# Reading a Mixed Surface: Candidate Binders for a Lipoprotein-Sorting Protein

How does one small protein satisfy a surface that is greasy in one place and charged in the next? This site sets aromatic and aliphatic side chains close to lysine, arginine and aspartate. A binder needs nonpolar groups for the first kind, charged partners for the second, and the right side chain facing each.

The target is an outer membrane lipoprotein-sorting protein from Thermus. Whether a candidate counts as better or poorer is judged from how its interface scores in a predicted structure; nothing here is measured.

Target sequence: MRTVWMTLALALSSALALSPEEVWKALEAHAKVEGYLAQARQGPVVYQVAFRRPWVRIDWLEGPEYLKGSALVSDGQRAWSRGPKGPWQEGKATPPDDPLQLLFTDFPKVAQEYAVRDPQEEGGLWRFLLVKKNPPKDERQPAAWRITLNPKGHLPFRVEVLSPSGKLLSQVEYLKLDLNPPPQSLFEVKR

Starting binder, the first parent sequence: MTIREKAEELLDEAEREGISLEESFSFGYSARQFVKRMVLPDDVKKKLLEIIDLFMELVDEREK

Predicted starting complex, target first:
Amino acid sequence: MRTVWMTLALALSSALALSPEEVWKALEAHAKVEGYLAQARQGPVVYQVAFRRPWVRIDWLEGPEYLKGSALVSDGQRAWSRGPKGPWQEGKATPPDDPLQLLFTDFPKVAQEYAVRDPQEEGGLWRFLLVKKNPPKDERQPAAWRITLNPKGHLPFRVEVLSPSGKLLSQVEYLKLDLNPPPQSLFEVKR
Amino acid sequence: MTIREKAEELLDEAEREGISLEESFSFGYSARQFVKRMVLPDDVKKKLLEIIDLFMELVDEREK
């Protein structure tokens, strides 16, 4: 009886295999959200991302003294940034080269330049690779992102950034996510 | 001090603080993403990115 249940559970897990098409559908749905507020950790660095299309604000909450308290605001064309104590500086926006951030501003480009590989479902979470179709040769540059996300339509729980050979370049853990658009006032740059 | 000398100094400091090579590499990547997004004079941004790239290269070399 117990052996039959274990065999059935394994068979059901196999029958529920995640497809690349299901992953793209979820990514496209995420790309259409009106906004979100997220907090993420990368080692000792903690940052918060506020998004309300087309505005983004990043606040660096924890990290080295030159970084902690820094902020960036952008509308996709212009950007304003400040250091921990400095005045705001204005310039041209630099597009994100991270496909998970680019997803919200240019989904067609992400769909064109990346492939989904090795999708699988583990313990109610989705795990897959987002791989550059034309990867860089330089091993210090990212070529793939291994993503673990909650399929209930939220930002990834964990992202592993990989080099062309599969070496781990960086790891990001998402601590908080709120899919309600933040108030527009959050994107105001005061002097 | 040369760009390479600054990168070497950063790695030596990280090692003295007991920061692992994996953590040091991750710090380099995070710092690079930060500098790329910030609004900085072009010459300052370029120099900072060069230092960070060399730091990551040195970390990678020391891992061998």

The binder is a 64-residue minibinder. Its second helix supplies most of the modelled contacts, helped by the loop that follows and by acids on the third helix.

## The second helix and the loop after it

What happens when Phe27Tyr, Tyr29Ala, Gln33Asp and Met38Arg enter together?

Prediction: this candidate is a far poorer predicted binder than the parent sequence, which stays in place. In the parent, helix residues Phe27 and Tyr29 pack on the target's Pro44 and on its Val161 and Ser170, while Gln33 hydrogen-bonds to Asp97. In the loop, Met38 packs on Trp60, Ser81 and Arg82. With the substitutions, the model no longer places the binder reliably, so no new contacts can be read. One plausible factor is Arg38, which brings positive charge towards the target's Arg82.

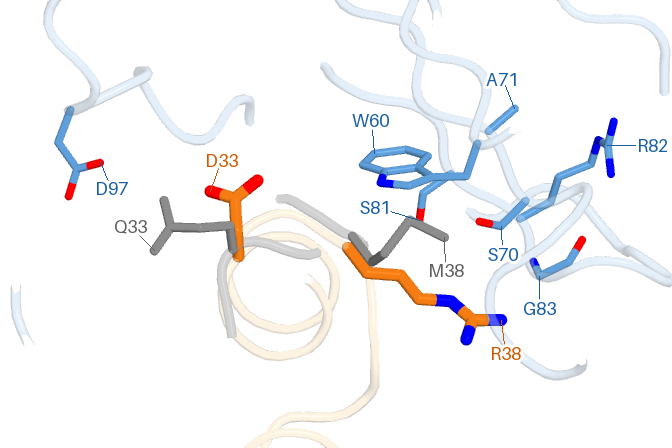
Met38Arg and Gln33Asp, with the old side chains in gray, the new ones in orange and target residues including Trp60, Arg82 and Asp97 in blue. The close-ups each come from a single predicted structure, whose polar contacts are dashed; the discussion ignores those that don't recur across predictions.

Now take Phe25Met, Val39Tyr and Glu63Gln. Can the surface accept all three?

Prediction: the candidate is a far poorer predicted binder, and the parent sequence is kept. Phe25, on the second helix, packs on the target's Arg140 and Leu169. Glu63, on the third, forms a salt bridge with Lys167. Loop residue Val39 packs among Ala79, Trp80, Ser81, Gln89, Glu90 and Gly91, and its backbone hydrogen-bonds to Ser81. The altered binder has no dependable placement. Tyrosine's extra bulk may be hard to fit where valine has so many neighbours, though the trio cannot be separated.

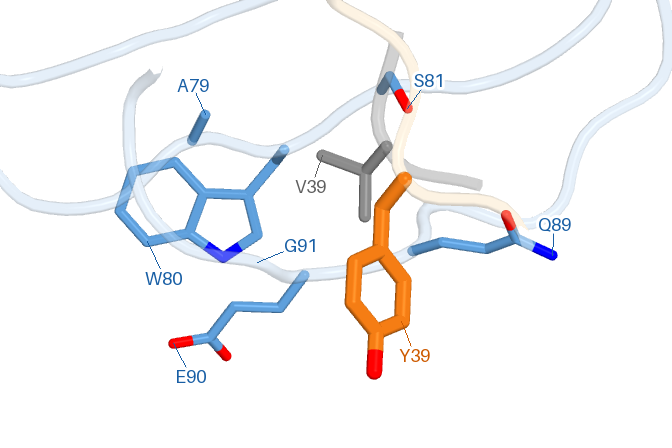
Val39Tyr in the loop, shown with target residues including Trp80, Ser81, Gln89 and Glu90.

What if Arg32Leu, Phe34Gly, Met56Phe and Glu57Asn are combined?

Prediction: a far poorer predicted binder again, so the parent sequence does not change. Phe34 on the second helix packs on the target's Trp60, Tyr66, Leu67 and Ser70. Nearby, the Arg32 side chain hydrogen-bonds to the backbone of Arg140. On the third helix, Glu57 forms a salt bridge with Arg140, which Met56 only grazes. None of the replacements can be placed with any trust. Glycine has no side chain to replace the phenylalanine ring, a likely contributor to the loss.

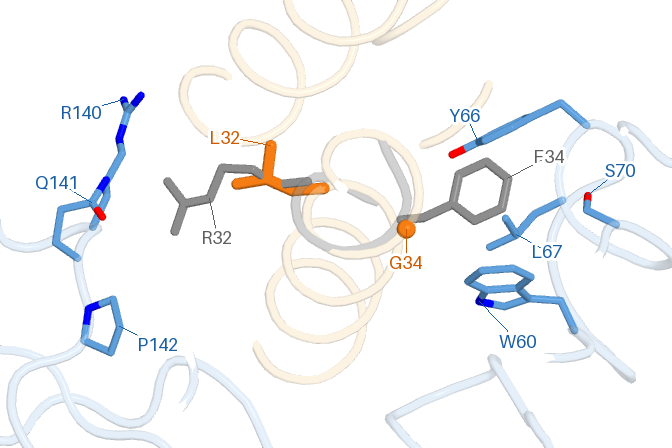
Phe34Gly and Arg32Leu, shown with target residues including Trp60, Tyr66, Leu67 and Arg140.

## Around Arg140 and Asp97

Suppose Arg32Asn, Lys36Ser and Met56Glu are made together. What does the charged border do?

Prediction: this candidate is a poorer predicted binder, and it is set aside. Here the binder stays placed. Asn32 loses the hydrogen bond to Arg140's backbone and finds no steady partner. Lys36 had a salt bridge with the target's Asp97 and a backbone hydrogen bond to Thr94; Ser36 only brushes Thr94. Glu56 touches Arg140 as lightly as Met56 did. The binder's Asp53 gains a salt bridge with Arg140, but Gln33 loses its hydrogen bond to Asp97 and Arg37 its bond to Thr94's backbone. Serine's lack of charge opposite Asp97 plausibly contributes.

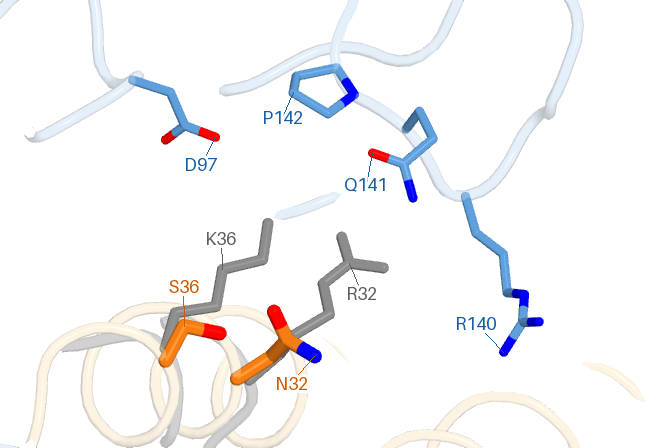
Lys36Ser and Arg32Asn, shown with the target's Asp97, Arg140, Gln141 and Pro142.

Would Phe25Val, Gln33Met and Arg37Asn, all on the second helix, serve any better?

Prediction: no, the candidate is a far poorer predicted binder than the parent sequence, which remains. Phe25 gives up its packing on the target's Arg140 and Leu169, and Gln33 its hydrogen bond to Asp97. Arg37 had packed on Leu72 and hydrogen-bonded to Gln101 and to Thr94's backbone. The model offers no trustworthy new arrangement. Nonpolar Met33 is probably a weak match for charged Asp97, but it is only one of three substitutions.

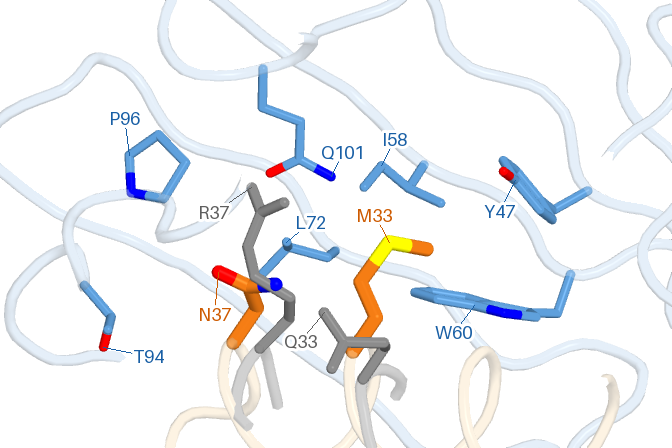
Arg37Asn and Gln33Met, shown with target residues including Trp60, Leu72, Thr94 and Gln101.

Here is a single substitution: Lys36Arg. Does it matter which positive side chain sits here?

Prediction: hardly; the candidate is about an equal predicted binder, and the parent sequence keeps its lysine. Arg36 retains the salt bridge with the target's Asp97 and packs on it too. Its side chain hydrogen-bonds to Pro95's backbone, while the backbone bond from position 36 to Thr94 disappears. Elsewhere Ser26 begins to pack on Ser170, and Met38 stops packing on Trp60. Retained positive charge probably explains the near tie.

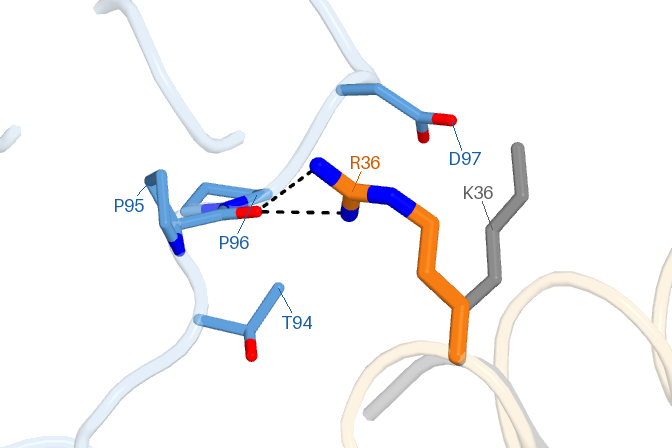
Lys36Arg, shown with the target's Thr94, Pro95, Pro96 and Asp97.

## Around Leu169 and Ser170

What does Ser26Gln, on its own near the start of the second helix, change?

Prediction: it is a better predicted binder, and Gln26 joins the parent sequence. Ser26 makes only light contact with the target's Leu169, Ser170 and Gln171, whereas Gln26 packs properly on Leu169. Arg37 loses its hydrogen bond to Thr94's backbone, so the gain has a cost. The longer side chain probably reaches the surface better, and since nothing else changes in the sequence, this result belongs to Gln26.

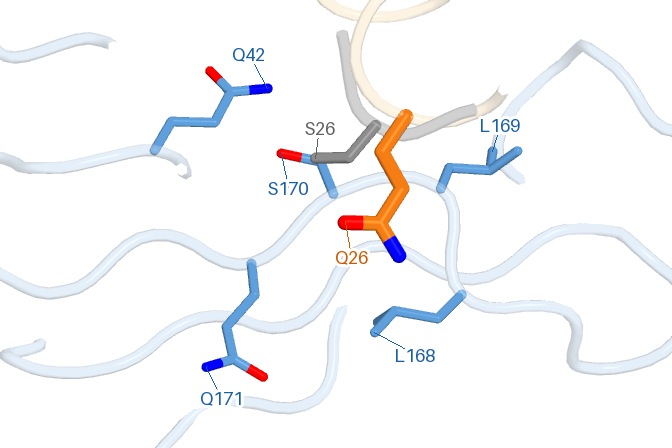
Ser26Gln, shown with target residues including Gln42, Leu168, Leu169 and Ser170.

With Gln26 in place, what follows from Tyr29Met, Ser30Asn and Val39Gln?

Prediction: a far poorer predicted binder, so all three are dropped. In this parent sequence, Tyr29 packs on the target's Pro142, Val161, Leu169 and Ser170, and Ser30 lightly touches Gln42. Val39 still sits among the residues from Ala79 to Gly91, with its backbone bonded to Ser81. The changed binder cannot be placed reliably. Polar Gln39 may be a poor substitute for nonpolar valine, yet the other two substitutions could matter as much.

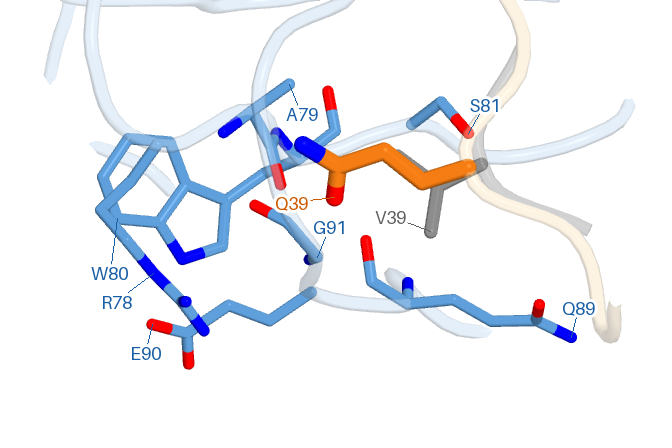
Val39Gln, laid onto the earlier design's pose and shown with target residues including Trp80, Ser81, Gln89 and Glu90.

Ala31Gly trims one methyl group from the second helix. Is it missed?

Prediction: apparently not, for the candidate is about an equal predicted binder; the parent sequence retains Ala31. Alanine makes slight contact with the target's Tyr66, and glycine makes none that lasts. Meanwhile Gln26 adds packing on Leu168. There is probably too little contact here for its loss to weigh much.

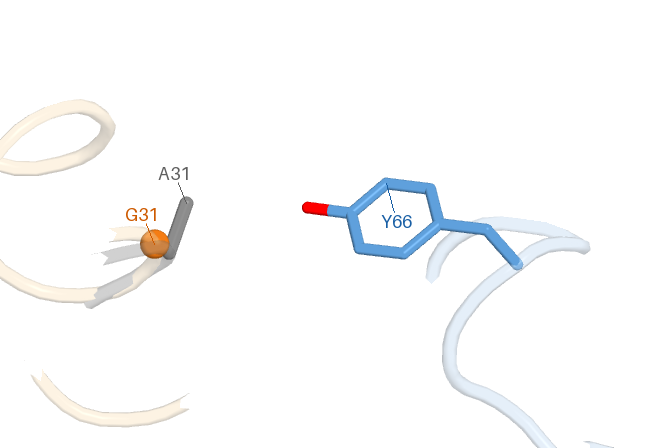
Ala31Gly, shown with the target's Tyr66.

## Around Asp97, Pro44 and Gln42

What becomes of the interface with Lys36Gln, Leu40Phe and Lys45Gln?

Prediction: the candidate is a poorer predicted binder and is not adopted. On the second helix, Lys36 trades its salt bridge with the target's Asp97 for Gln36's faint touch on Thr94. Loop residue 40 has no steady contact in either form, and Lys45 on the third helix loses a light touch on Thr94. Gln26 also stops packing on Leu169. Neutral Gln36 cannot pair with Asp97 as a charged residue does, which likely hurts.

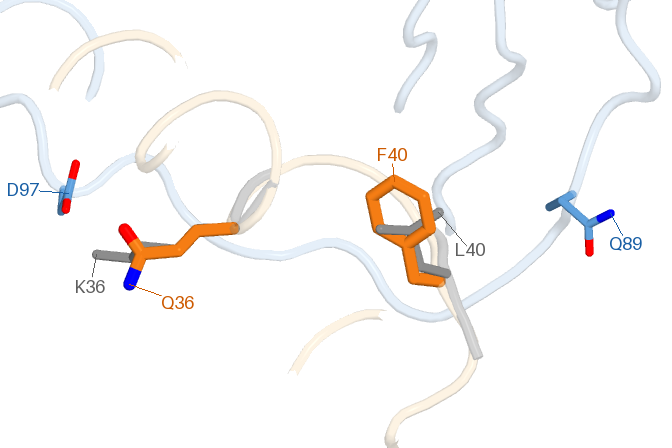
Lys36Gln and Leu40Phe, shown with the target's Gln89 and Asp97.

Can Phe27Arg, Val44Glu, Ile52Leu and Glu57Asp improve matters as a set?

Prediction: yes, this is a better predicted binder, and all four substitutions enter the parent sequence. Arg27 packs on the target's Pro44, just as Phe27 did. Positions 44 and 52, on the third helix, have no steady target contact before or after. At position 57, Glu57 has no steady contact in this parent, while Asp57 forms a salt bridge with Arg140. Gln26 adds packing on Leu168. The new pairing of opposite charges may help, but no candidate isolates it.

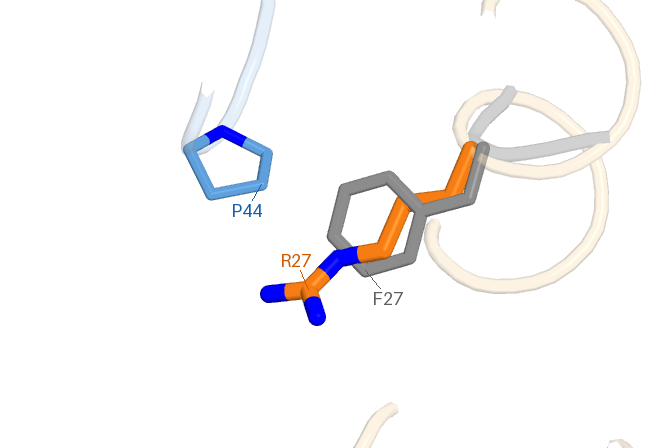
Phe27Arg, shown with the target's Pro44.

What if Gln26Glu, Gln33Glu, Lys36Ala and Pro41Ala now come together?

Prediction: the result is a poorer predicted binder, and the parent sequence holds. Gln26 leaves its packing on the target's Leu168 and Leu169; Glu26 only skims Gln42, Gly43 and Gln171. Position 33 shifts its light touch from Asp97 to Gln42. Ala36 loses the salt bridge with Asp97, and loop residue 41 loses its slight contact with Gln89. Ser30 also drops a hydrogen bond to Gln42. Uncharged, short Ala36 is one probable cause among several.

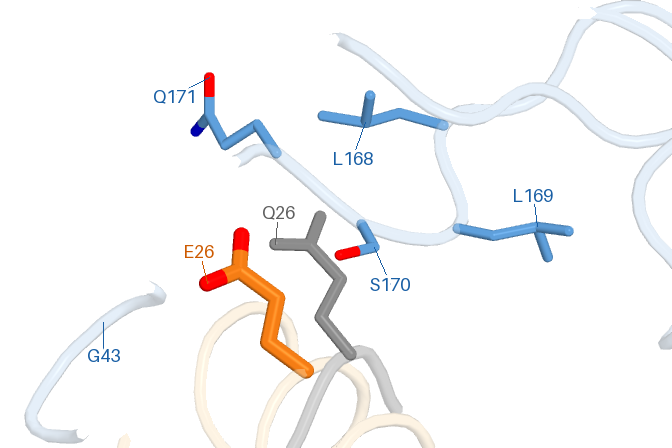
Gln26Glu, shown with the target's Gly43, Leu168, Leu169, Ser170 and Gln171.

## Around Trp60 and Ser81

How does the surface receive Arg27Phe, Phe34Arg, Val39Phe and Pro41Asn?

Prediction: the candidate is a far poorer predicted binder, and none of it is retained. This time the contacts can be read. Phe27 moves from the target's Pro44 to Val45, Pro64 and Tyr66, and Gln26 gains packing on Ser170. But Arg34 keeps only Trp60, where Phe34 had also packed on Val45, Tyr47 and Leu67. Phe39 merely grazes Ser81 and Gln89, without the backbone bond to Ser81, and Asn41 loses Gln89. A charged Arg34 among largely nonpolar neighbours is a likely part of the problem.

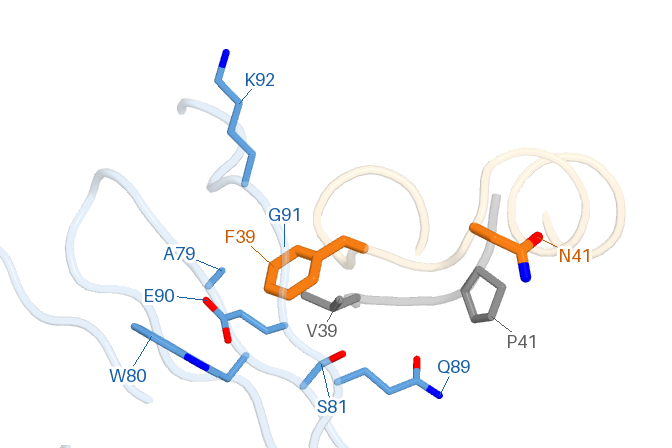
Val39Phe and Pro41Asn, shown with target residues including Trp80, Ser81, Gln89 and Glu90.

What do the modest swaps Leu10Met, Met38Leu and Asp60Glu do?

Prediction: together they make a better predicted binder, and the parent sequence takes up all three. Residue 10, on the first helix, has no steady target contact in either form. Leu38 still packs on the target's Trp60 but gives up Ser81. Glu60, on the third helix, keeps the salt bridges that Asp60 made with Arg140 and Lys167. Phe34 adds packing on Gln42, and Pro41 on Gln89. These contacts do not settle which substitution is responsible.

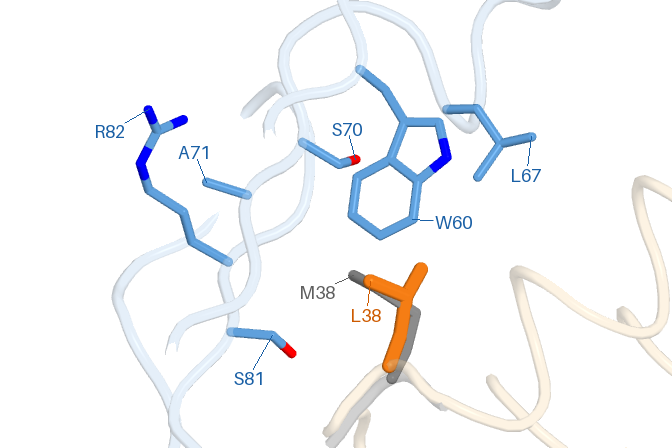
Met38Leu, shown with target residues including Trp60, Leu67, Ser81 and Arg82.

And Glu22His, Gln26Arg, Phe34Pro and Pro41Lys?

Prediction: a far poorer predicted binder, leaving the parent sequence as it was. Glu22 has no steady target contact to lose. Gln26, however, packs on the target's Leu168, Leu169 and Ser170, Phe34 on Gln42, Val45, Tyr47, Trp60 and Leu67, and Pro41 on Gln89. The altered binder has no reliable placement. Proline lacks phenylalanine's aromatic ring, a plausible loss at position 34, although the other substitutions share the blame.

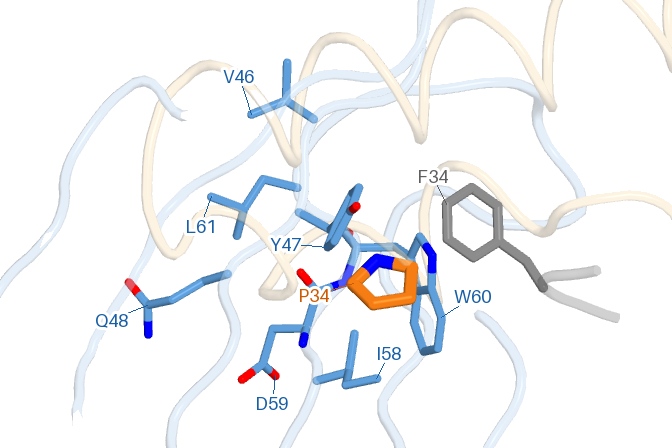
Phe34Pro, laid onto the earlier design's pose and shown with target residues including Tyr47, Ile58 and Trp60.

## The complete interface

The best design overall is the parent sequence that carries Met10, Gln26, Arg27, Leu38, Glu44, Leu52, Asp57 and Glu60. It is a far better predicted binder than the starting design.

Final binder: MTIREKAEEMLDEAEREGISLEESFQRGYSARQFVKRLVLPDDEKKKLLEILDLFMDLVEEREK

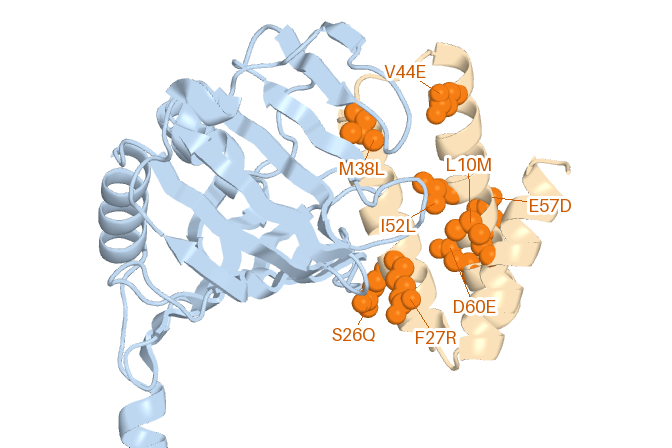
The whole final complex, with the target in pale blue, the binder in pale orange and the side chains that differ from the start as orange spheres.

## What this target wants from a binder

Which positions carry the modelled interface? The predictions favor an aromatic Phe34 against the target's Trp60 and its nonpolar neighbours; glycine, arginine and proline there all occur in far poorer candidates. They favor compact, nonpolar Val39 near Ser81, where tyrosine, glutamine and phenylalanine fare no better. Phe25 and Tyr29 look worth keeping as aromatics, and Leu38 suits Trp60. Every one of these lessons comes from combined substitutions, so each stays provisional.

Single substitutions teach more firmly. Gln26 is favored over serine beside Leu168 and Leu169, while glutamate and arginine there appear only in losing groups. At position 36, arginine matches lysine, and the neutral replacements all sit in poorer candidates, which supports a positive charge facing Asp97.

On the third helix, acids at 57 and 60 suit Arg140 and Lys167. Arg27 is compatible with Pro44, and Arg37 is best left to meet Leu72 and Gln101. What do the predictions advise against? Bulk or polarity at 39, loss of the ring at 34, and loss of positive charge at 36.